Researcher: An arginine stands out on one helix of this target, with a lysine right beside it: two long, positively charged side chains next to a greasy groove. The target is the DUF86 domain-containing protein from Chloroflexota, and the binder is a 75-residue minibinder. These are the starting sequences.

Target: MSRDLQMFLDNMRDGCHKIIRYTQGMSRQEFFSNALVYDATLRNIEIIGEAAKHIPDSIHTQLPKIEWRKIVGLRDVVIHAYFGLDDNIIWDVVKNKIPEPLTQIEEIGNINDSSKQ
Starting binder: MRSDIKRILLDRLRKLFPNADPTVEALLRILEQADDESAAGIAAFIVEYYVDDEKEREEFFKLLDEIDREIEEEQ

The two are predicted to dock like this:
Amino acid sequence: MSRDLQMFLDNMRDGCHKIIRYTQGMSRQEFFSNALVYDATLRNIEIIGEAAKHIPDSIHTQLPKIEWRKIVGLRDVVIHAYFGLDDNIIWDVVKNKIPEPLTQIEEIGNINDSSKQ
Amino acid sequence: MRSDIKRILLDRLRKLFPNADPTVEALLRILEQADDESAAGIAAFIVEYYVDDEKEREEFFKLLDEIDREIEEEQ
């Protein structure tokens, strides 16, 4: 795996990790009441989507559980339309769409770790 | 053939949303300005969250899957 490709996958993994950490233990009401967490979460969704645009189709086929089409689209949605989105939609993205990419990327990272125990 | 993807998606979405509310209109405008890969993602987003009828959702996702397969076959 090239260093550039690994960097983009790392950006996606780190972005997903941050969102999960920021929102862990929060209710929906708490999330939308915390402007710092809300803004940081949206920025990481943007980072994840931007990184995903740089991941080649050959990697998409290796990680078929990731909804690559939707993740790439989230960047444009967040940049241009987040003000108009229903809170339930943003919350669904945070709680239900972010964990799956993280799980899949961590799995491929473990496979690529040549320092086996 | 790939040059028509965004037009196909927009035509189908405009039929699904002949009286789109302001949020859907904004998403459609974003889709129109996006590249084809992003446009398919924005279309999936609109259909997932703004189309209530499950049959219409399923039909649209089948269209997206057909488009994805054609892209893969043509590379």

How does the binder meet that site, and how far can the answers be trusted?

Modeller: The structures and the outcomes are all computed, not measured: each verdict on binding rests on how a structure prediction model rates the interface. Whether any design really binds is unknown. In the starting model, binder Asp65 and Asp68 pair with target Arg69, and Glu48 pairs with Lys70. Binder Phe45 fills the groove around target Leu74, Val77 and Ile89, while Tyr49 reaches Asp92.

Researcher: The first round combines two mutations on binder helix 3, Ala40Gly and Glu48Trp. What happens?

Modeller: The modelled interaction gets weaker, so the starting design remains the current lead. Ala40 lies against target Arg69, and Glu48 forms salt bridges with Lys70 and Lys97, though it also sits near the like-charged Asp92. With both changed, the model finds no dependable placement for the binder. Losing Glu48's charge pairing may contribute, but the two effects can't be separated.

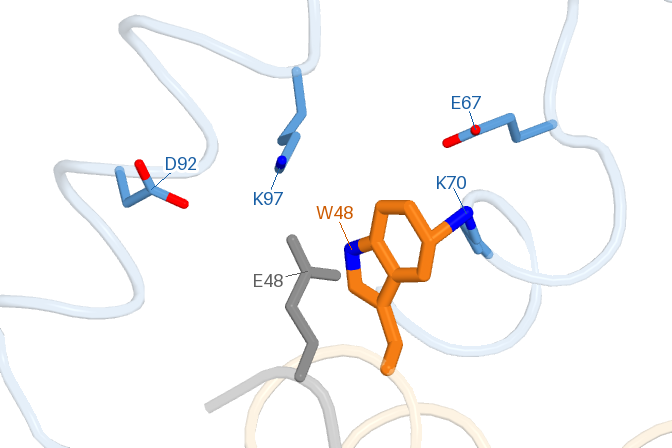
Glu48Trp on the binder, old side chain gray and new one orange, with target Glu67, Lys70, Asp92 and Lys97 in blue. Here and below, any dashes link polar atoms that lie close in one sampled model; only those that persist from model to model count as bonds in the text.

Researcher: Next come Gly41Glu on helix 3 and Asp68Glu on helix 4, together.

Modeller: Much weaker, and neither is kept. Gly41 lies close to target Arg69, Lys70 and Gly73, with only light contact, and Asp68 holds a salt bridge with Arg69. The docked position is no longer predicted with confidence. Since Asp68Glu preserves the charge, the likelier problem is the bulk added at Gly41, though the pair was not split.

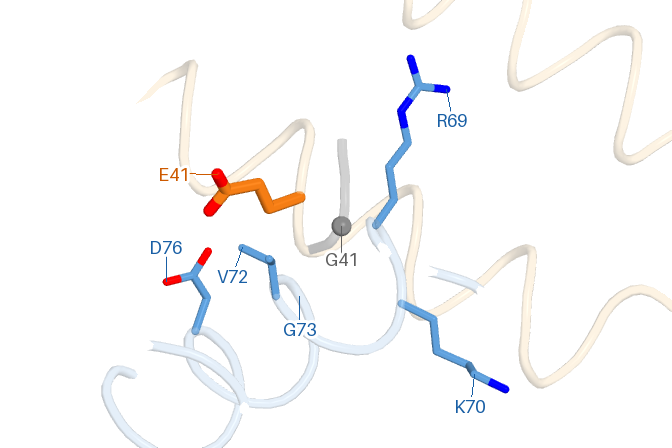
Gly41Glu on the binder, with target Arg69, Lys70, Val72, Gly73 and Asp76.

Researcher: What does Ile42Asp do, alone, in the middle of helix 3?

Modeller: It makes the modelled interaction weaker; the current lead is unchanged. Ile42 rests against target Asp76. An aspartate there probably sets two negative charges near each other, and the model no longer commits to a binding position.

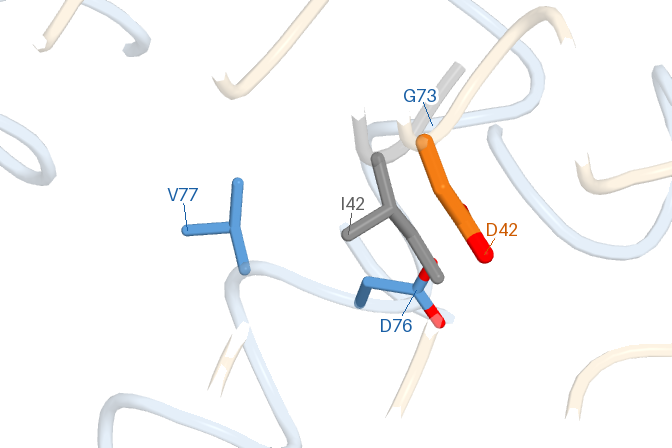
Ile42Asp on the binder, with target Gly73, Asp76 and Val77.

Researcher: Two neighbouring tyrosines on helix 3 change in this round: Tyr49Arg and Tyr50Gln.

Modeller: The modelled interaction gets much weaker, and both tyrosines stay. Tyr49 packs against target Ile89 and Asp92 and hydrogen-bonds to Asp92; Tyr50 also covers Ile89. The pair of mutations removes both aromatic rings from Ile89, a plausible reason that the predicted docking becomes unreliable. Their separate shares are unknown.

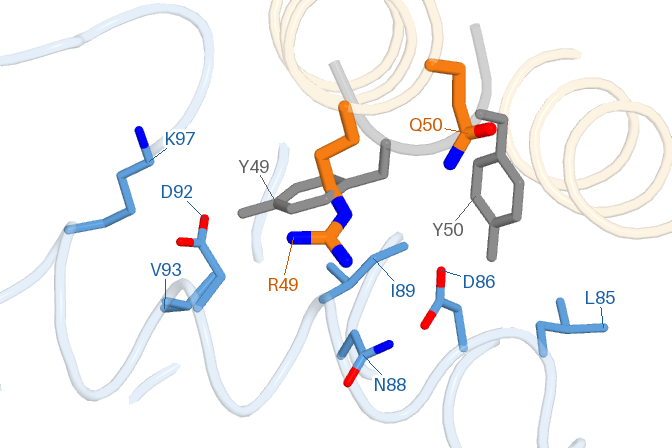
Tyr49Arg and Tyr50Gln on the binder, with target Leu85, Asp86, Asn88, Ile89, Asp92, Val93 and Lys97.

Researcher: Asp35Pro moves to the loop between helices 2 and 3. Does it help?

Modeller: No, the interaction is modelled as weaker, and Asp35 is retained. The aspartate forms a salt bridge with target Lys53. Proline instead lies against His80, and that new contact probably doesn't repay the lost charge pairing.

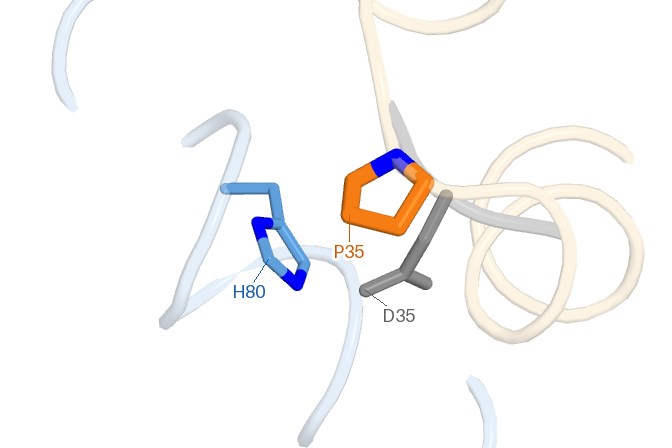
Asp35Pro on the binder, with target His80 and the old binder laid onto the new pose.

Researcher: Now Tyr50Glu on helix 3 is paired with Asp65Glu on helix 4.

Modeller: That pairing leaves the modelled interaction much weaker, so it is dropped. Tyr50 packs on target Ile89, and Asp65 forms a salt bridge with Arg69. Confidence in the pose is lost. Glutamate at 65 keeps the negative charge, so placing a charge beside greasy Ile89 is the more suspect change, but this round can't prove it.

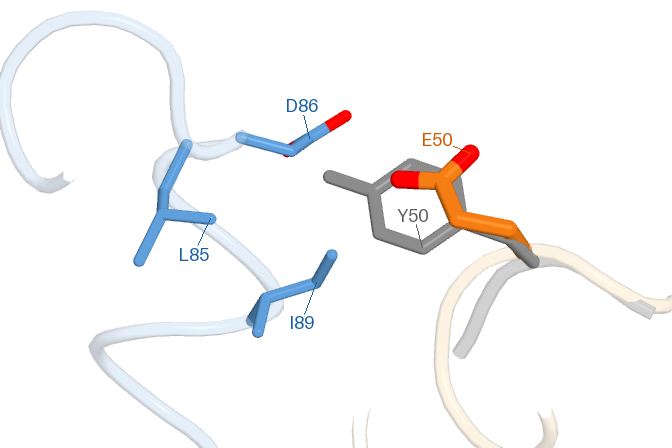
Tyr50Glu on the binder, with target Leu85, Asp86 and Ile89 and the variant laid onto the earlier design's pose.

Researcher: Phe61Val trims a large side chain on helix 4. What is the effect?

Modeller: The modelled interaction gets stronger, and this version becomes the current lead. Phe61 packs on target Lys70, whereas Val61 only grazes Arg69. Meanwhile, binder Asp68 gains packing against Arg69. The smaller side chain may give that charged pair more room, though the contacts explain the gain only partly.

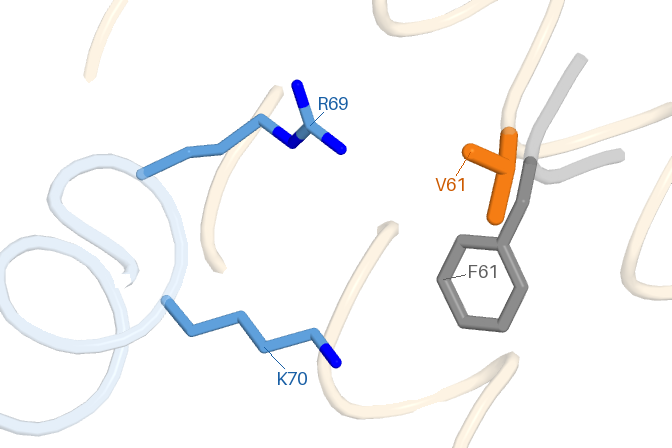
Phe61Val on the binder, with target Arg69 and Lys70.

Researcher: With Val61 in place, Gly41Asn tests the helix 3 glycine by itself.

Modeller: Much weaker; Gly41 stays in the current lead. The glycine sits lightly over target Arg69 and Gly73. With asparagine, the model can't place the binder reliably. No other mutation shares the blame here, and the likely reason is size: this close spot seems to have little room for a side chain.

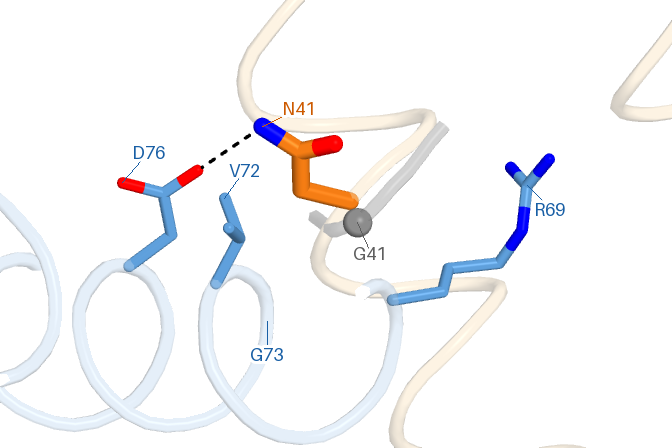
Gly41Asn on the binder, with target Arg69, Val72, Gly73 and Asp76.

Researcher: Thr23Ser on helix 2 and Glu48Leu on helix 3 go in together. Which way does it go?

Modeller: The modelled interaction gets stronger, and both mutations join the current lead. Thr23 hydrogen-bonds to the backbone of target Gly84; Ser23 bonds to Asp86 instead. Glu48 gives up its salt bridges with Lys70 and Lys97, but also its closeness to the acidic Glu67 and Asp92. Leu48 packs on Arg69 and Lys70, probably using the greasy stretches of those long side chains.

The whole pose shifts, too. Ala34 now meets His80 and Phe45 reaches Lys70, while Asp35 loses its salt bridge with Lys53. The credit belongs to the combination.

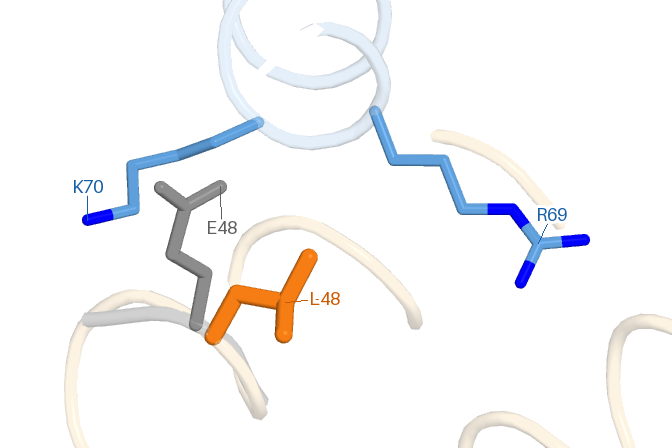
Glu48Leu on the binder, with target Arg69 and Lys70 and the old binder laid onto the new pose.

Researcher: Leu27Phe on helix 2 and Ala44Ile on helix 3 both add bulk. What does the model say?

Modeller: It says much weaker, and the current lead keeps Leu27 and Ala44. Leu27 packs on target Val77, and Ala44 lightly touches Arg69. The enlarged pair leaves no trustworthy pose. Crowding is a reasonable guess, but which residue causes it stays open.

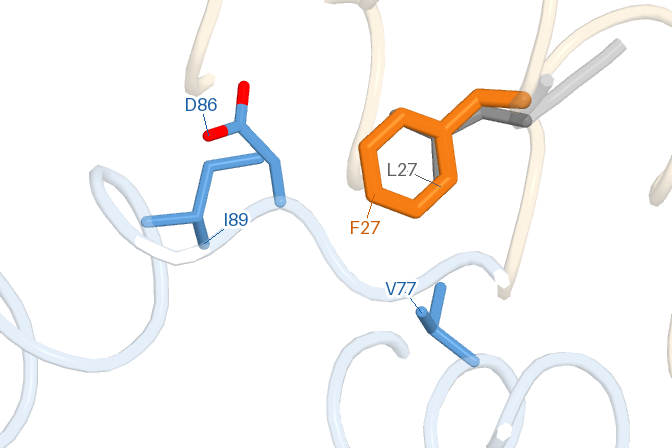
Leu27Phe on the binder, with target Val77, Asp86 and Ile89.

Researcher: Ser38Asp is a small mutation at the start of helix 3. How does it fare?

Modeller: The modelled interaction gets much weaker, and Ser38 remains. Serine packs on target Asp76. Aspartate stays there and adds packing and a hydrogen bond to His80, but it also faces Asp76 with a like charge. That repulsion probably outweighs the gains.

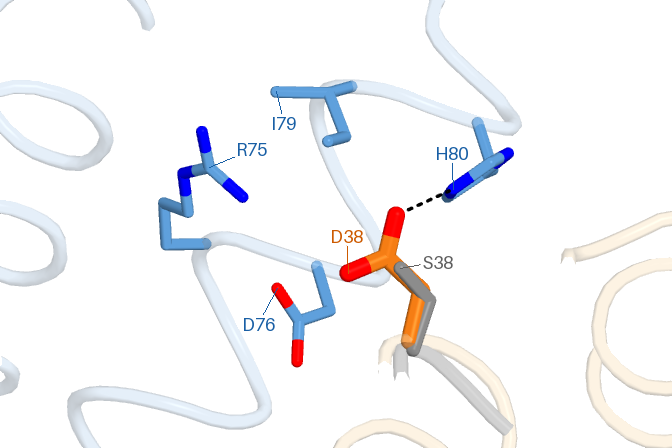
Ser38Asp on the binder, with target Arg75, Asp76, Ile79 and His80.

Researcher: What if Asp65Tyr replaces one of the acids on helix 4?

Modeller: The interaction is modelled as weaker, so the acid stays. Asp65 holds a salt bridge with target Arg69, while Tyr65 makes no lasting contact with the target. The missing negative charge is the likely cost.

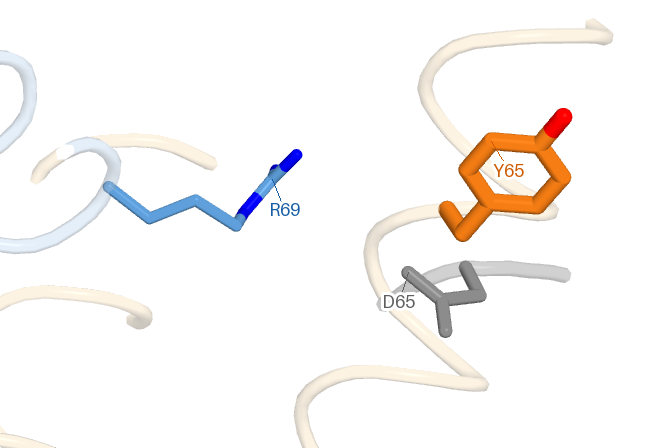
Asp65Tyr on the binder, with target Arg69.

Researcher: Gly41Tyr on helix 3 now comes with Val61Asp on helix 4.

Modeller: Much weaker again, with no change to the current lead. Gly41 lies lightly against target Gly73 and Asp76, and Val61 brushes Arg69. The binder loses its confident placement. Tyrosine's bulk at 41 is a likely cause, but Val61Asp may share it.

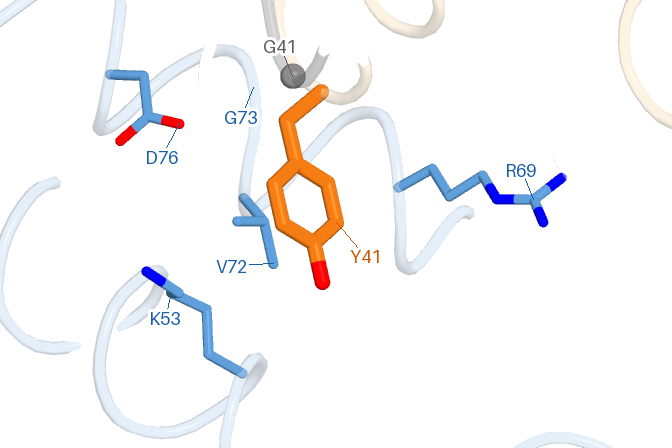
Gly41Tyr on the binder, with target Lys53, Arg69, Val72, Gly73 and Asp76.

Researcher: Phe45Met on helix 3 is joined by Leu64Glu on helix 4. Does the groove tolerate it?

Modeller: Not in this pairing: the modelled interaction gets much weaker, and both are rejected. Phe45 packs against target Lys70, Gly73, Leu74, Val77 and Ile89; Leu64 only skims Arg69. The pose becomes uncertain. Losing the broad aromatic ring probably matters, given how much it touches, but Leu64Glu is not ruled out.

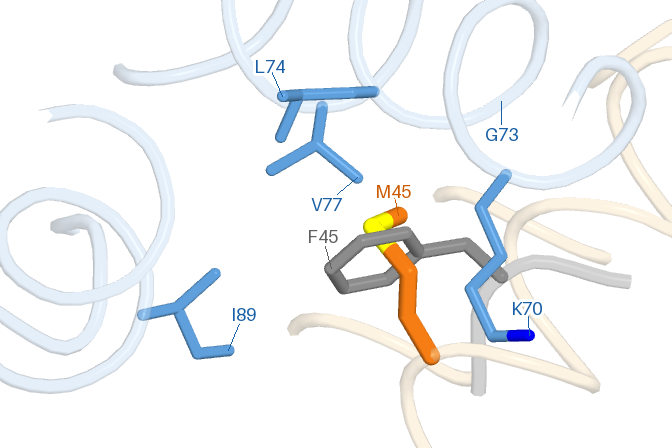
Phe45Met on the binder, with target Lys70, Gly73, Leu74, Val77 and Ile89.

Researcher: Leu27Tyr revisits helix 2, this time alone.

Modeller: The modelled interaction gets much weaker, and leucine stays. Tyr27 still packs on target Val77 and adds a hydrogen bond to the backbone of Asp86. Elsewhere, though, Ser23 loses its bond to Asp86, Ala34 leaves His80 and Phe45 leaves Lys70. The larger side chain may disturb its surroundings, but these contacts don't fully explain so large a drop.

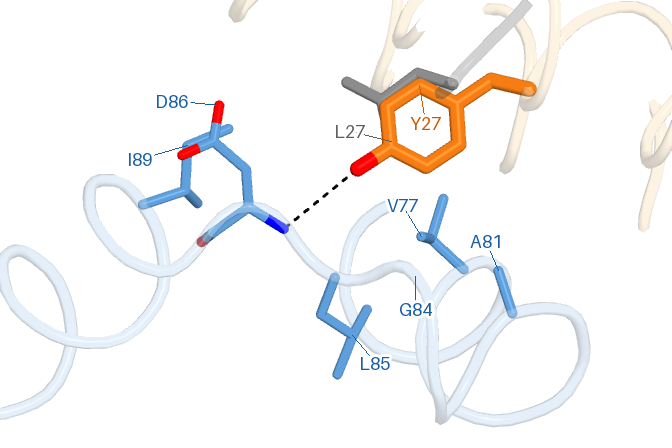
Leu27Tyr on the binder, with target Val77, Ala81, Gly84, Leu85, Asp86 and Ile89.

Researcher: Ala26Asn on helix 2 is combined with Asp68Glu on helix 4. What changes?

Modeller: The modelled interaction gets stronger, and the pair enters the current lead. Ala26 has no steady contact with the target; the Asn26 side chain hydrogen-bonds to the backbone of Gly84. Glu68 keeps the salt bridge with Arg69. The added polar contact is the visible gain, though the two mutations were not tested apart.

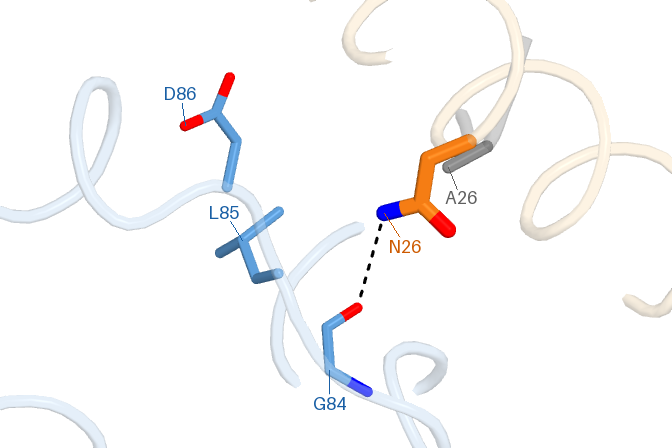
Ala26Asn on the binder, with target Gly84, Leu85 and Asp86.

Researcher: And Tyr49Phe on helix 3 with Val61Ile on helix 4?

Modeller: This makes the modelled interaction much weaker, so neither is adopted. Tyr49 packs on target Ile89 and Asp92 and hydrogen-bonds to Asp92. Phe49 keeps Ile89 and adds Lys70 and Val93, but without a hydroxyl it can't make that bond. Ile61 packs on Arg69, while Asn26 loses its bond to Gly84. The missing hydroxyl is a likely factor, not an isolated one.

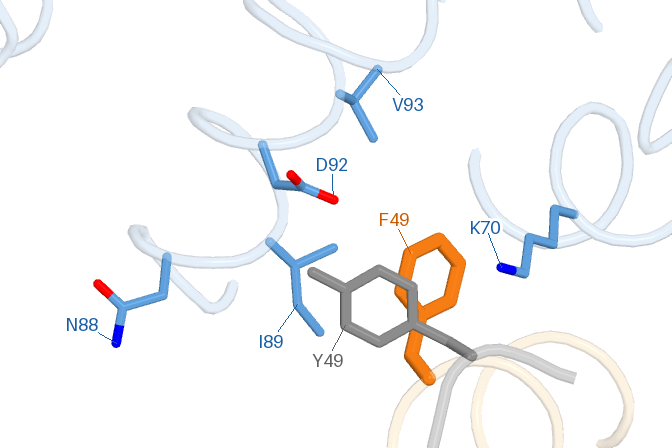
Tyr49Phe on the binder, with target Lys70, Asn88, Ile89, Asp92 and Val93.

Researcher: Which design leads overall?

Modeller: The one carrying Thr23Ser, Ala26Asn, Glu48Leu, Phe61Val and Asp68Glu. Its modelled interaction is much stronger than the starting design's, and its pose is predicted with confidence.

Final binder: MRSDIKRILLDRLRKLFPNADPSVENLLRILEQADDESAAGIAAFIVLYYVDDEKEREEFVKLLDEIEREIEEEQ

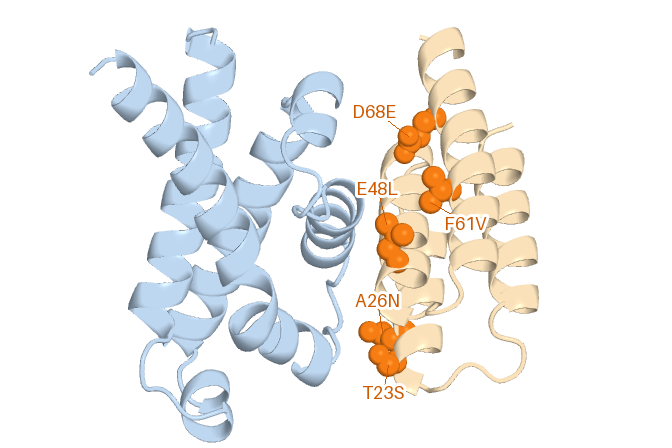
The whole final complex, target pale blue and binder pale orange, with the side chains that differ from the start as orange spheres.

Researcher: So what does this target want from a binder?

Modeller: The predictions favor a greasy core with charged and polar contacts around it. Phe45 fills the groove at target Lys70, Gly73, Leu74, Val77 and Ile89, and Leu27 supports it on Val77 and Ile89. Both larger aromatics tried at 27 do badly, though phenylalanine was tested only in a pair.

Target Arg69 suits acids at binder 65 and 68; at 68, glutamate keeps the salt bridge. Leucine at 48 can lie along Arg69 and Lys70, while tyrosine at 49 offers Asp92 both a ring and a hydroxyl. Small polar side chains at 23 and 26 suit the loop at Gly84 and Asp86.

What to avoid is clearest near Asp76: acids at binder 38 or 42 are unfavorable in the model. Gly41 is best left bare, since asparagine fails there alone and larger side chains fail in combinations. The salt bridge from Asp35 to Lys53 looks dispensable, as the leading design does without it.